Mutating a minibinder against a Serratia YmgB/AriR family protein

The binder covers a mostly helical surface on its target, a Serratia protein of the YmgB/AriR family of biofilm development regulators. Two target helices present hydrophobic side chains mixed with charged ones, and the site extends into the loop between them and the end of the chain.

Target sequence: MSIHYLTDSETQNLEKVSTVLGRCVIDLLVRKRIVNTDNILSQIVAEMEKASDNDEFQLYRDTLEFVGTLSK

Starting design, 85 residues: PSRRAEIIEVLLGLLGTFIKMGNAHLAKVAIRLIKSVLMKLMAEEGEEPQEEAEEGKRALEEIVRRFKEVFPEDAPEVEEILRGL

Backbone model:
Amino acid sequence: MSIHYLTDSETQNLEKVSTVLGRCVIDLLVRKRIVNTDNILSQIVAEMEKASDNDEFQLYRDTLEFVGTLSK
Amino acid sequence: PSRRAEIIEVLLGLLGTFIKMGNAHLAKVAIRLIKSVLMKLMAEEGEEPQEEAEEGKRALEEIVRRFKEVFPEDAPEVEEILRGL
Repeated sequence: MSIHYLTDSETQNLEKVSTVLGRCVIDLLVRKRIVNTDNILSQIVAEMEKASDNDEFQLYRDTLEFVGTLSK
Repeated sequence: PSRRAEIIEVLLGLLGTFIKMGNAHLAKVAIRLIKSVLMKLMAEEGEEPQEEAEEGKRALEEIVRRFKEVFPEDAPEVEEILRGL
């Protein structure tokens, strides 16, 4: 068993990534679209294009990389 | 670099990752997304968006060549995806 510690910054970023991902899933469900990796990636890209500031853009970018690398 | 150019860079990295993972399906999803964003970037006015689109297109073409080497059975589908680019 390995012990894995996250810094406070890493924990806060993971929480924000999880919130964004949850929002994407809710958006898909509201629009009656299939919740799958294809549509989640597409939705995140759409949000990156609409981002209002650089912090929001970077968060969606982090979310895109997170979902992409976990999907294997 | 514009936001669309940054999106394309991230997606190009993921495309490379999906190829290394052997995931042809998600690689094709990434290719479709890159094409979609590239088309929007090419539609923007100005010298900078056109330069960024040309660079993104060259990078995509290079990675697609690698995709076709790794997944030759998927090459026709990718050619179809990229038609018109």

Binder helix 1 lays I7, V10, L11 and L14 across a patch that includes target V45, M48, F57 and L64, while helix 2 covers target D38, L41 and S42. Each round tests a mutation on the current lead, the best design so far. All structures and outcomes here are computed predictions, assessed at the interface, and none is measured.

Round 1. H25S, in binder helix 2, is disfavored by the calculation. The histidine rests against target D38 and hydrogen bonds to it, whereas serine makes no lasting contact. Serine can also form hydrogen bonds, but is probably too short to reach the carboxylate.

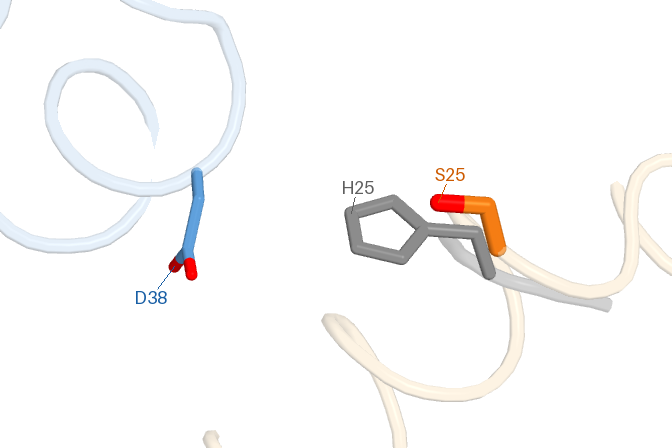
H25S beside target D38, with the old side chain in gray, the new one in orange and the target in blue. Each close-up shows one of several predicted models, with close polar atoms joined by dashes; only those that persist from model to model count as bonds in the text.

Round 2. E61M leaves predicted binding about the same. This position lies in binder helix 3, and neither glutamate nor methionine has a steady contact with the target, which likely explains the indifference.

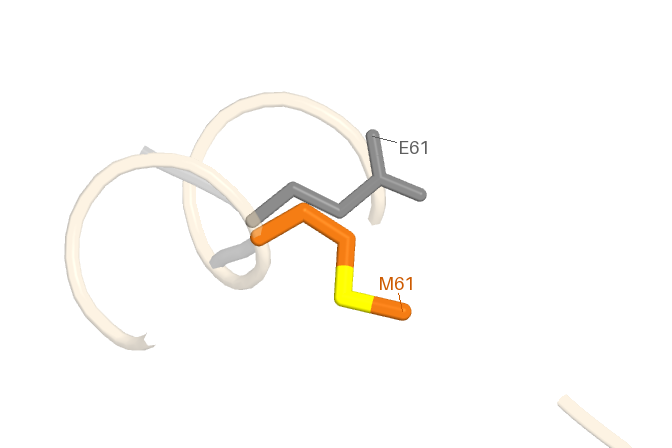
E61M, with no target residue near enough to draw.

Round 3. With R3K, in helix 1, the calculation shows no real preference. Arginine hydrogen bonds to target N54 and the backbone of D53; lysine bonds to the backbone of target A51 instead, and both lie against F57. Binder I7 also picks up target V45. The new contacts seem to substitute for the old.

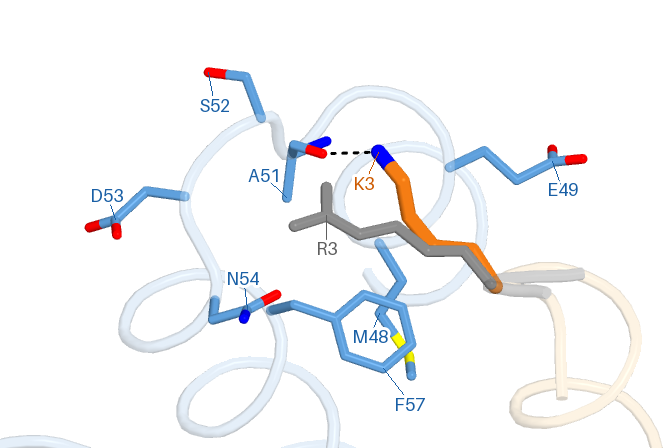
R3K with target A51, D53, N54 and F57.

Round 4. H25F gives a poorer predicted binder. Phenylalanine keeps a ring at this position but cannot hydrogen bond to target D38, and it has no steady target contact. A new salt bridge from binder R32 to D38 apparently fails to compensate.

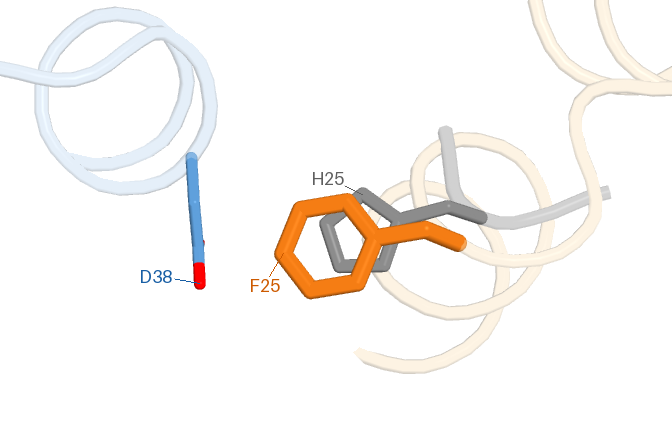
H25F near target D38.

Round 5. H25Y brings a predicted loss. Despite its hydroxyl, tyrosine only grazes target D38, although binder I7 gains contact with target V45. The serine, phenylalanine and tyrosine results together suggest that histidine offers a hydrogen-bonding group at a suitable distance and angle.

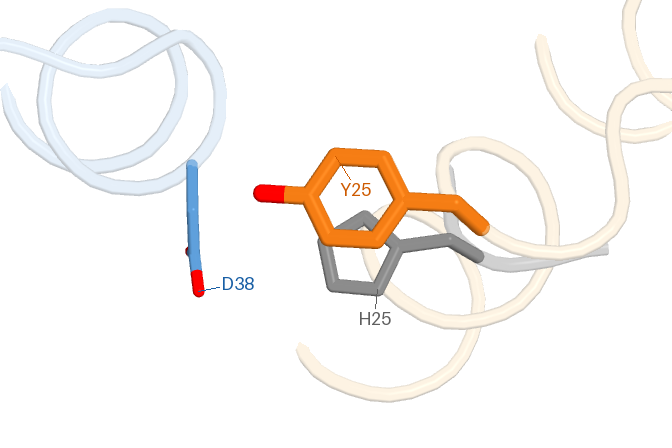
H25Y near target D38.

Round 6. Predicted binding is weaker with R4V. In helix 1, the arginine forms a salt bridge with target E49. Short, uncharged valine puts no contact in its place, so the lost charge pair is the likely cause.

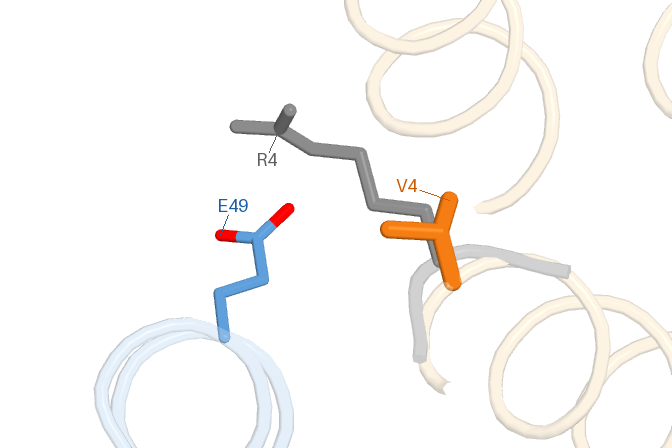
R4V and target E49.

Round 7. V29F, in helix 2, produces neither a predicted gain nor a loss. The larger side chain keeps target D38 and reaches L41, and binder I7 gains target V45, but binder R3 loses its hydrogen bond to target N54. These shifts may cancel out.

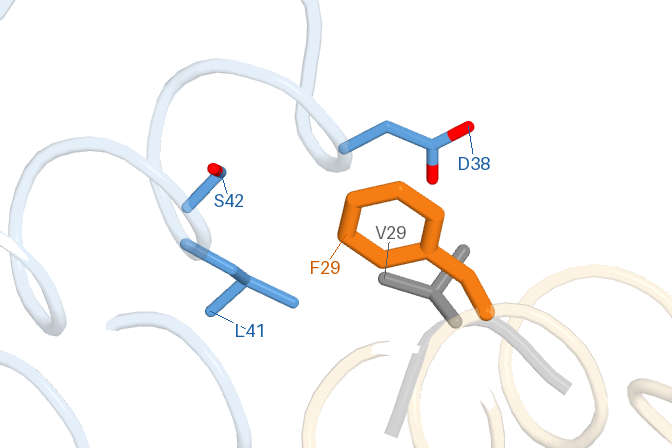
V29F with target D38, L41 and S42.

Round 8. The modelled interface deteriorates sharply with L33Y. Leucine in helix 2 sits against target L41 and S42, while the tyrosine variant cannot be placed reliably. A bulky ring with a polar tip may not fit here, though no dependable contacts are available to confirm that.

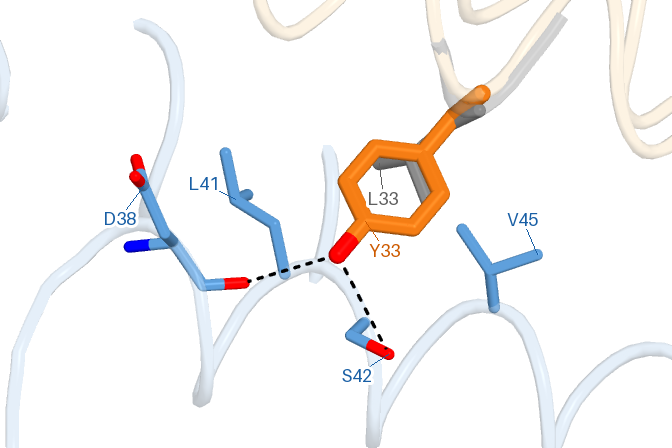
L33Y among target D38, L41, S42 and V45.

Round 9. M21R is favored by the calculation and is carried forward in the current lead. Methionine in helix 1 leans on target K72; arginine instead hydrogen bonds to the backbone of target T69 and S71. Carbonyl oxygens are often exposed where a helix ends, which plausibly suits a positively charged donor. Binder I7 also gains target V45.

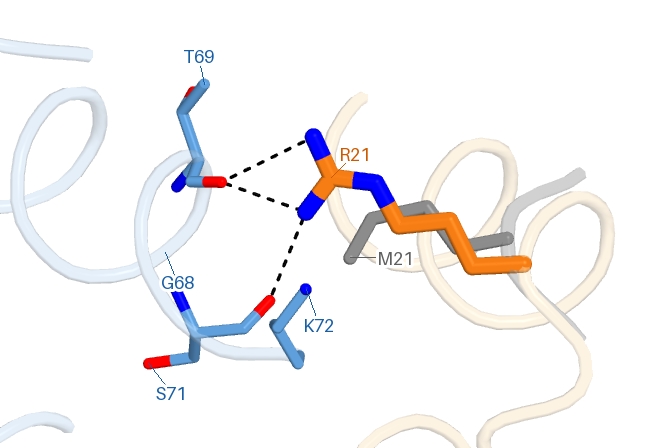
M21R with target G68, T69, S71 and K72.

Round 10. I7T, made on the lead that now carries M21R, leaves the modelled interface about as good as before. Isoleucine touches target V45, M48, E49 and F57, and threonine retains only M48. Binder V10 and L11 lose target L64, and binder E6 loses a salt bridge to target R61. However, V10 gains target M48 and F57 and binder R3 gains target E49, so repacking may offset the losses.

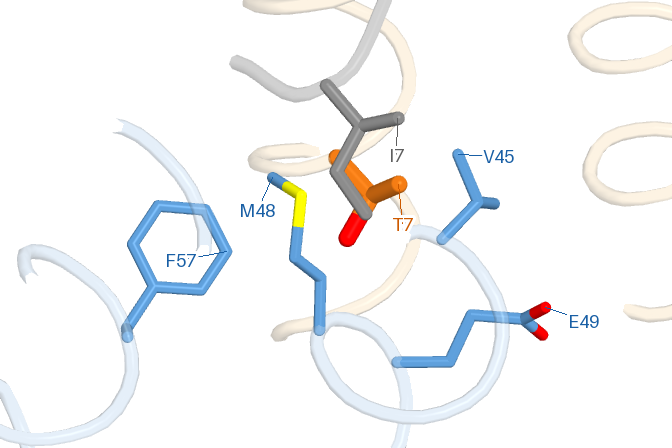
I7T with target V45, M48, E49 and F57.

Round 11. V10I makes a poorer predicted binder than the current lead. Valine in helix 1 meets target R61, L64 and E65; isoleucine, though larger, loses E65. The extra carbon may disturb a close fit between the helices.

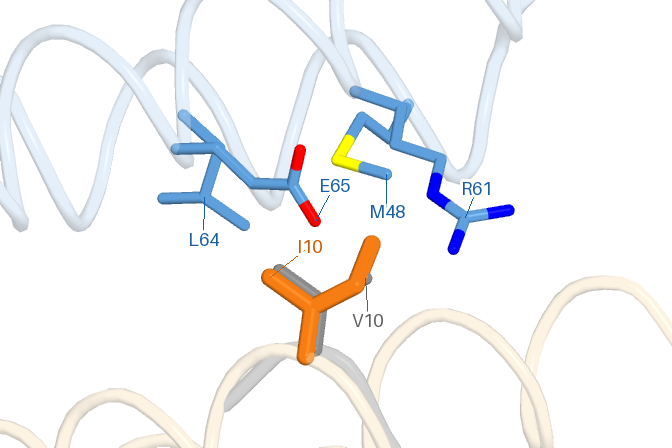
V10I with target M48, R61, L64 and E65.

Round 12. Predicted binding holds steady with R3Q. Glutamine gives up the lead's hydrogen bonds to the backbone of target A51 and D53 but stays against F57, and binder K40 adds packing against target E49. As with lysine, the particular hydrogen bonds made from this position appear dispensable.

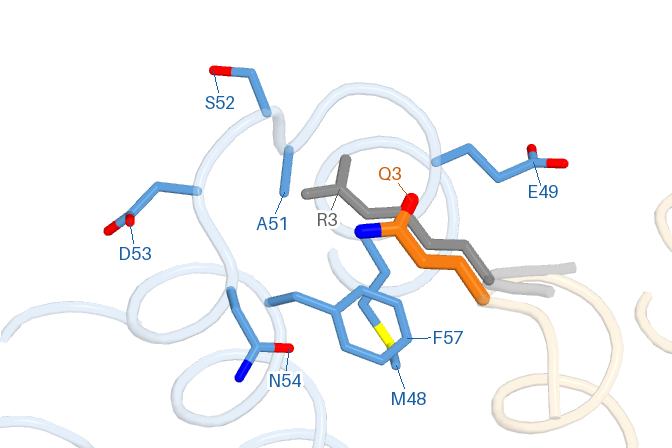
R3Q with target A51, D53, N54 and F57.

Round 13. K40R, in helix 2, is neutral in the calculation. Arginine preserves the salt bridge to target E49 and adds some packing against it, without evident benefit. The lead keeps lysine.

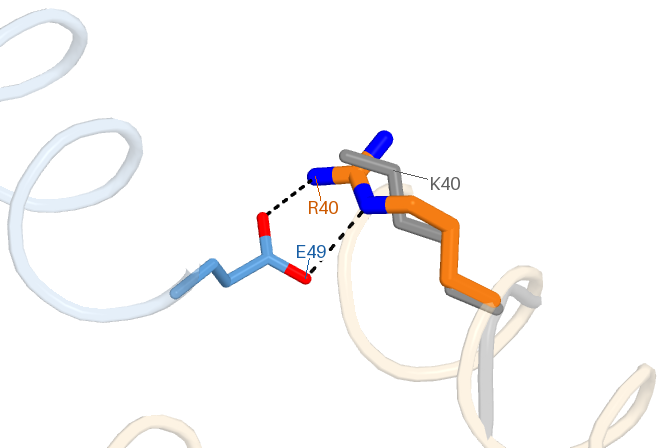
K40R and target E49.

Round 14. N23W causes a large predicted loss. Asparagine in this binder loop hydrogen bonds to the backbone of target K72. Tryptophan lies against target S71 and K72 without that bond, and binder R21 loses its own bond to the S71 backbone. The large ring probably disrupts the polar contacts around the target's tail.

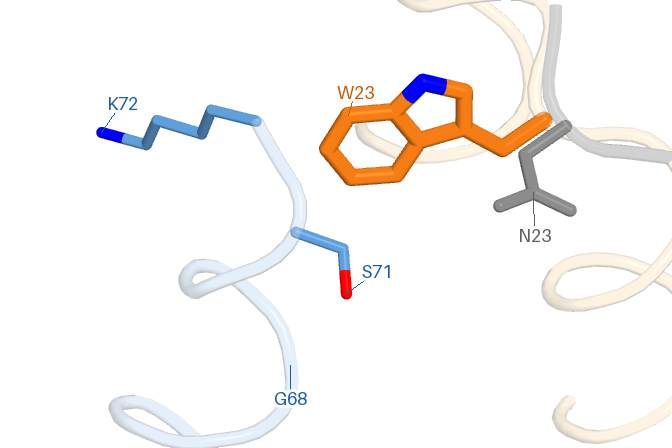
N23W with target G68, S71 and K72.

Round 15. The modelled interface improves with F18W, which joins M21R in the current lead. From helix 1, either ring rests on target G68. Glycine has no side chain, so the broader tryptophan may cover that shallow spot more fully.  Elsewhere, binder V10 gains target M48 and F57, binder R3 trades packing on target A51 and its bond to D53 for contact with E49, and binder E6 loses its salt bridge to target R61. These mixed changes do not settle the cause.

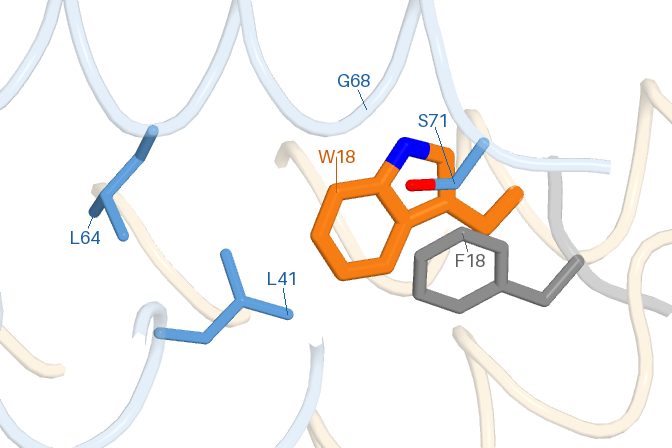
F18W with target L41, L64, G68 and S71.

Round 16. N23T makes little difference to the predicted binding of this lead. Threonine touches target K72 but lacks asparagine's hydrogen bond to the backbone. That bond therefore seems expendable, which points to bulk as the trouble with tryptophan here.

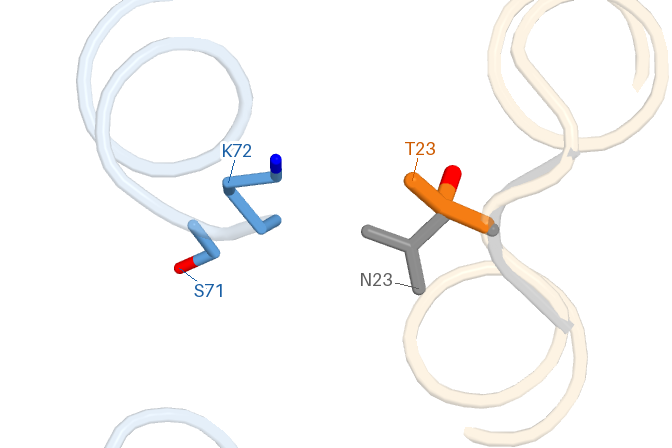
N23T with target S71 and K72.

Round 17. The calculation rates K40N about level with the current lead. Asparagine loses the salt bridge and scarcely reaches target E49. Binder R4 still pairs with that glutamate, which may be why the lysine can be spared.

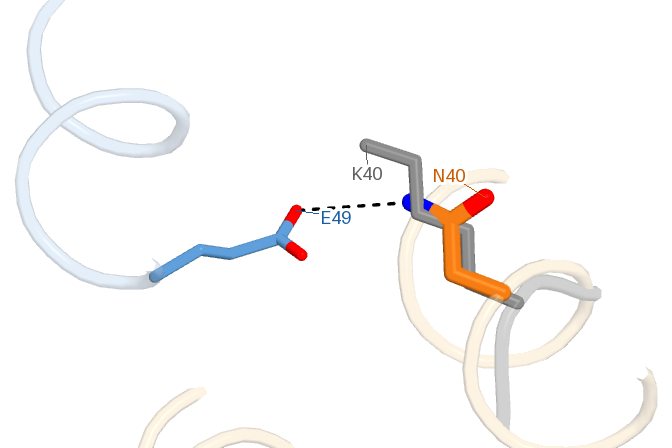
K40N and target E49.

Round 18. I7R is strongly disfavored by the calculation. Isoleucine nestles against target M48, E49 and F57, whereas the arginine variant yields no trustworthy bound arrangement. Since the smaller, polar threonine is tolerated on an earlier lead, the likely difficulty is fitting a long, charged side chain into this largely hydrophobic patch.

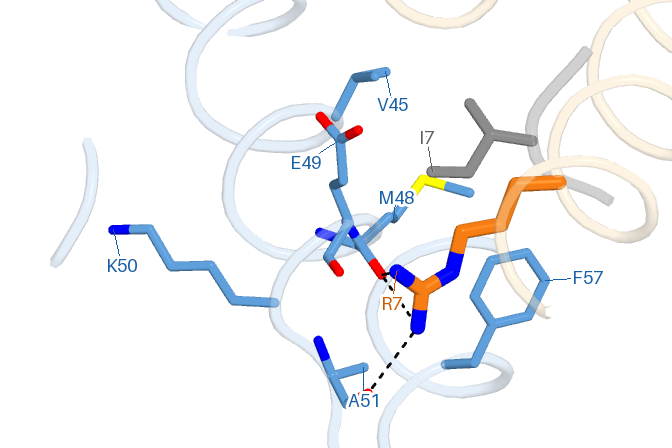
I7R with target V45, M48, E49 and F57.

The best design overall carries M21R and F18W. It is a far better predicted binder than the starting design, and its interface is modelled with confidence.

Final sequence: PSRRAEIIEVLLGLLGTWIKRGNAHLAKVAIRLIKSVLMKLMAEEGEEPQEEAEEGKRALEEIVRRFKEVFPEDAPEVEEILRGL

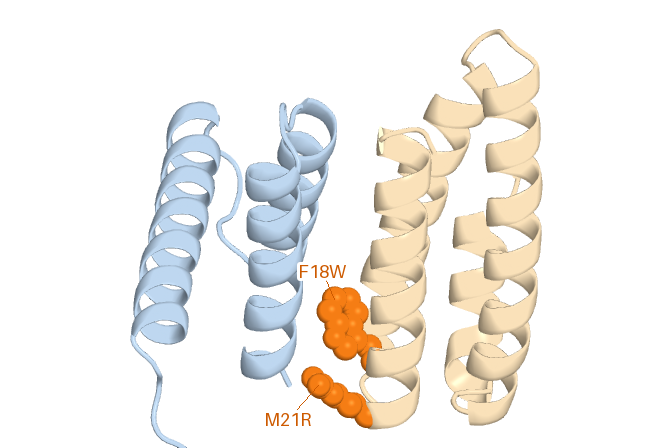
The final complex, with the target in pale blue, the binder in pale orange and the side chains changed by M21R and F18W as orange spheres.

Against this target, the predictions favor a hydrophobic center built from binder I7, V10, L11, L14 and L33, covering target L41, V45, M48, F57 and L64. Moderate size appears to suit the positions tested there: valine is preferred to isoleucine at binder position 10, leucine is much preferred to tyrosine at 33, and position 7 accepts threonine but not arginine. A larger ring is favored at binder position 18, where tryptophan faces target G68.

Around that center, the predictions favor histidine at binder position 25 to hydrogen bond with target D38, arginine at 4 to pair with target E49, and arginine at 21 near the target's tail. The backbone bonds R21 makes when introduced are not among the final model's steady contacts, so the reason for its benefit is uncertain. Binder positions 3, 29, 40 and 61 tolerate the substitutions tried, and 23 accepts a small polar residue. The changes to avoid are added bulk at 7, 10, 23 or 33, and loss of the polar contacts made by R4 and H25.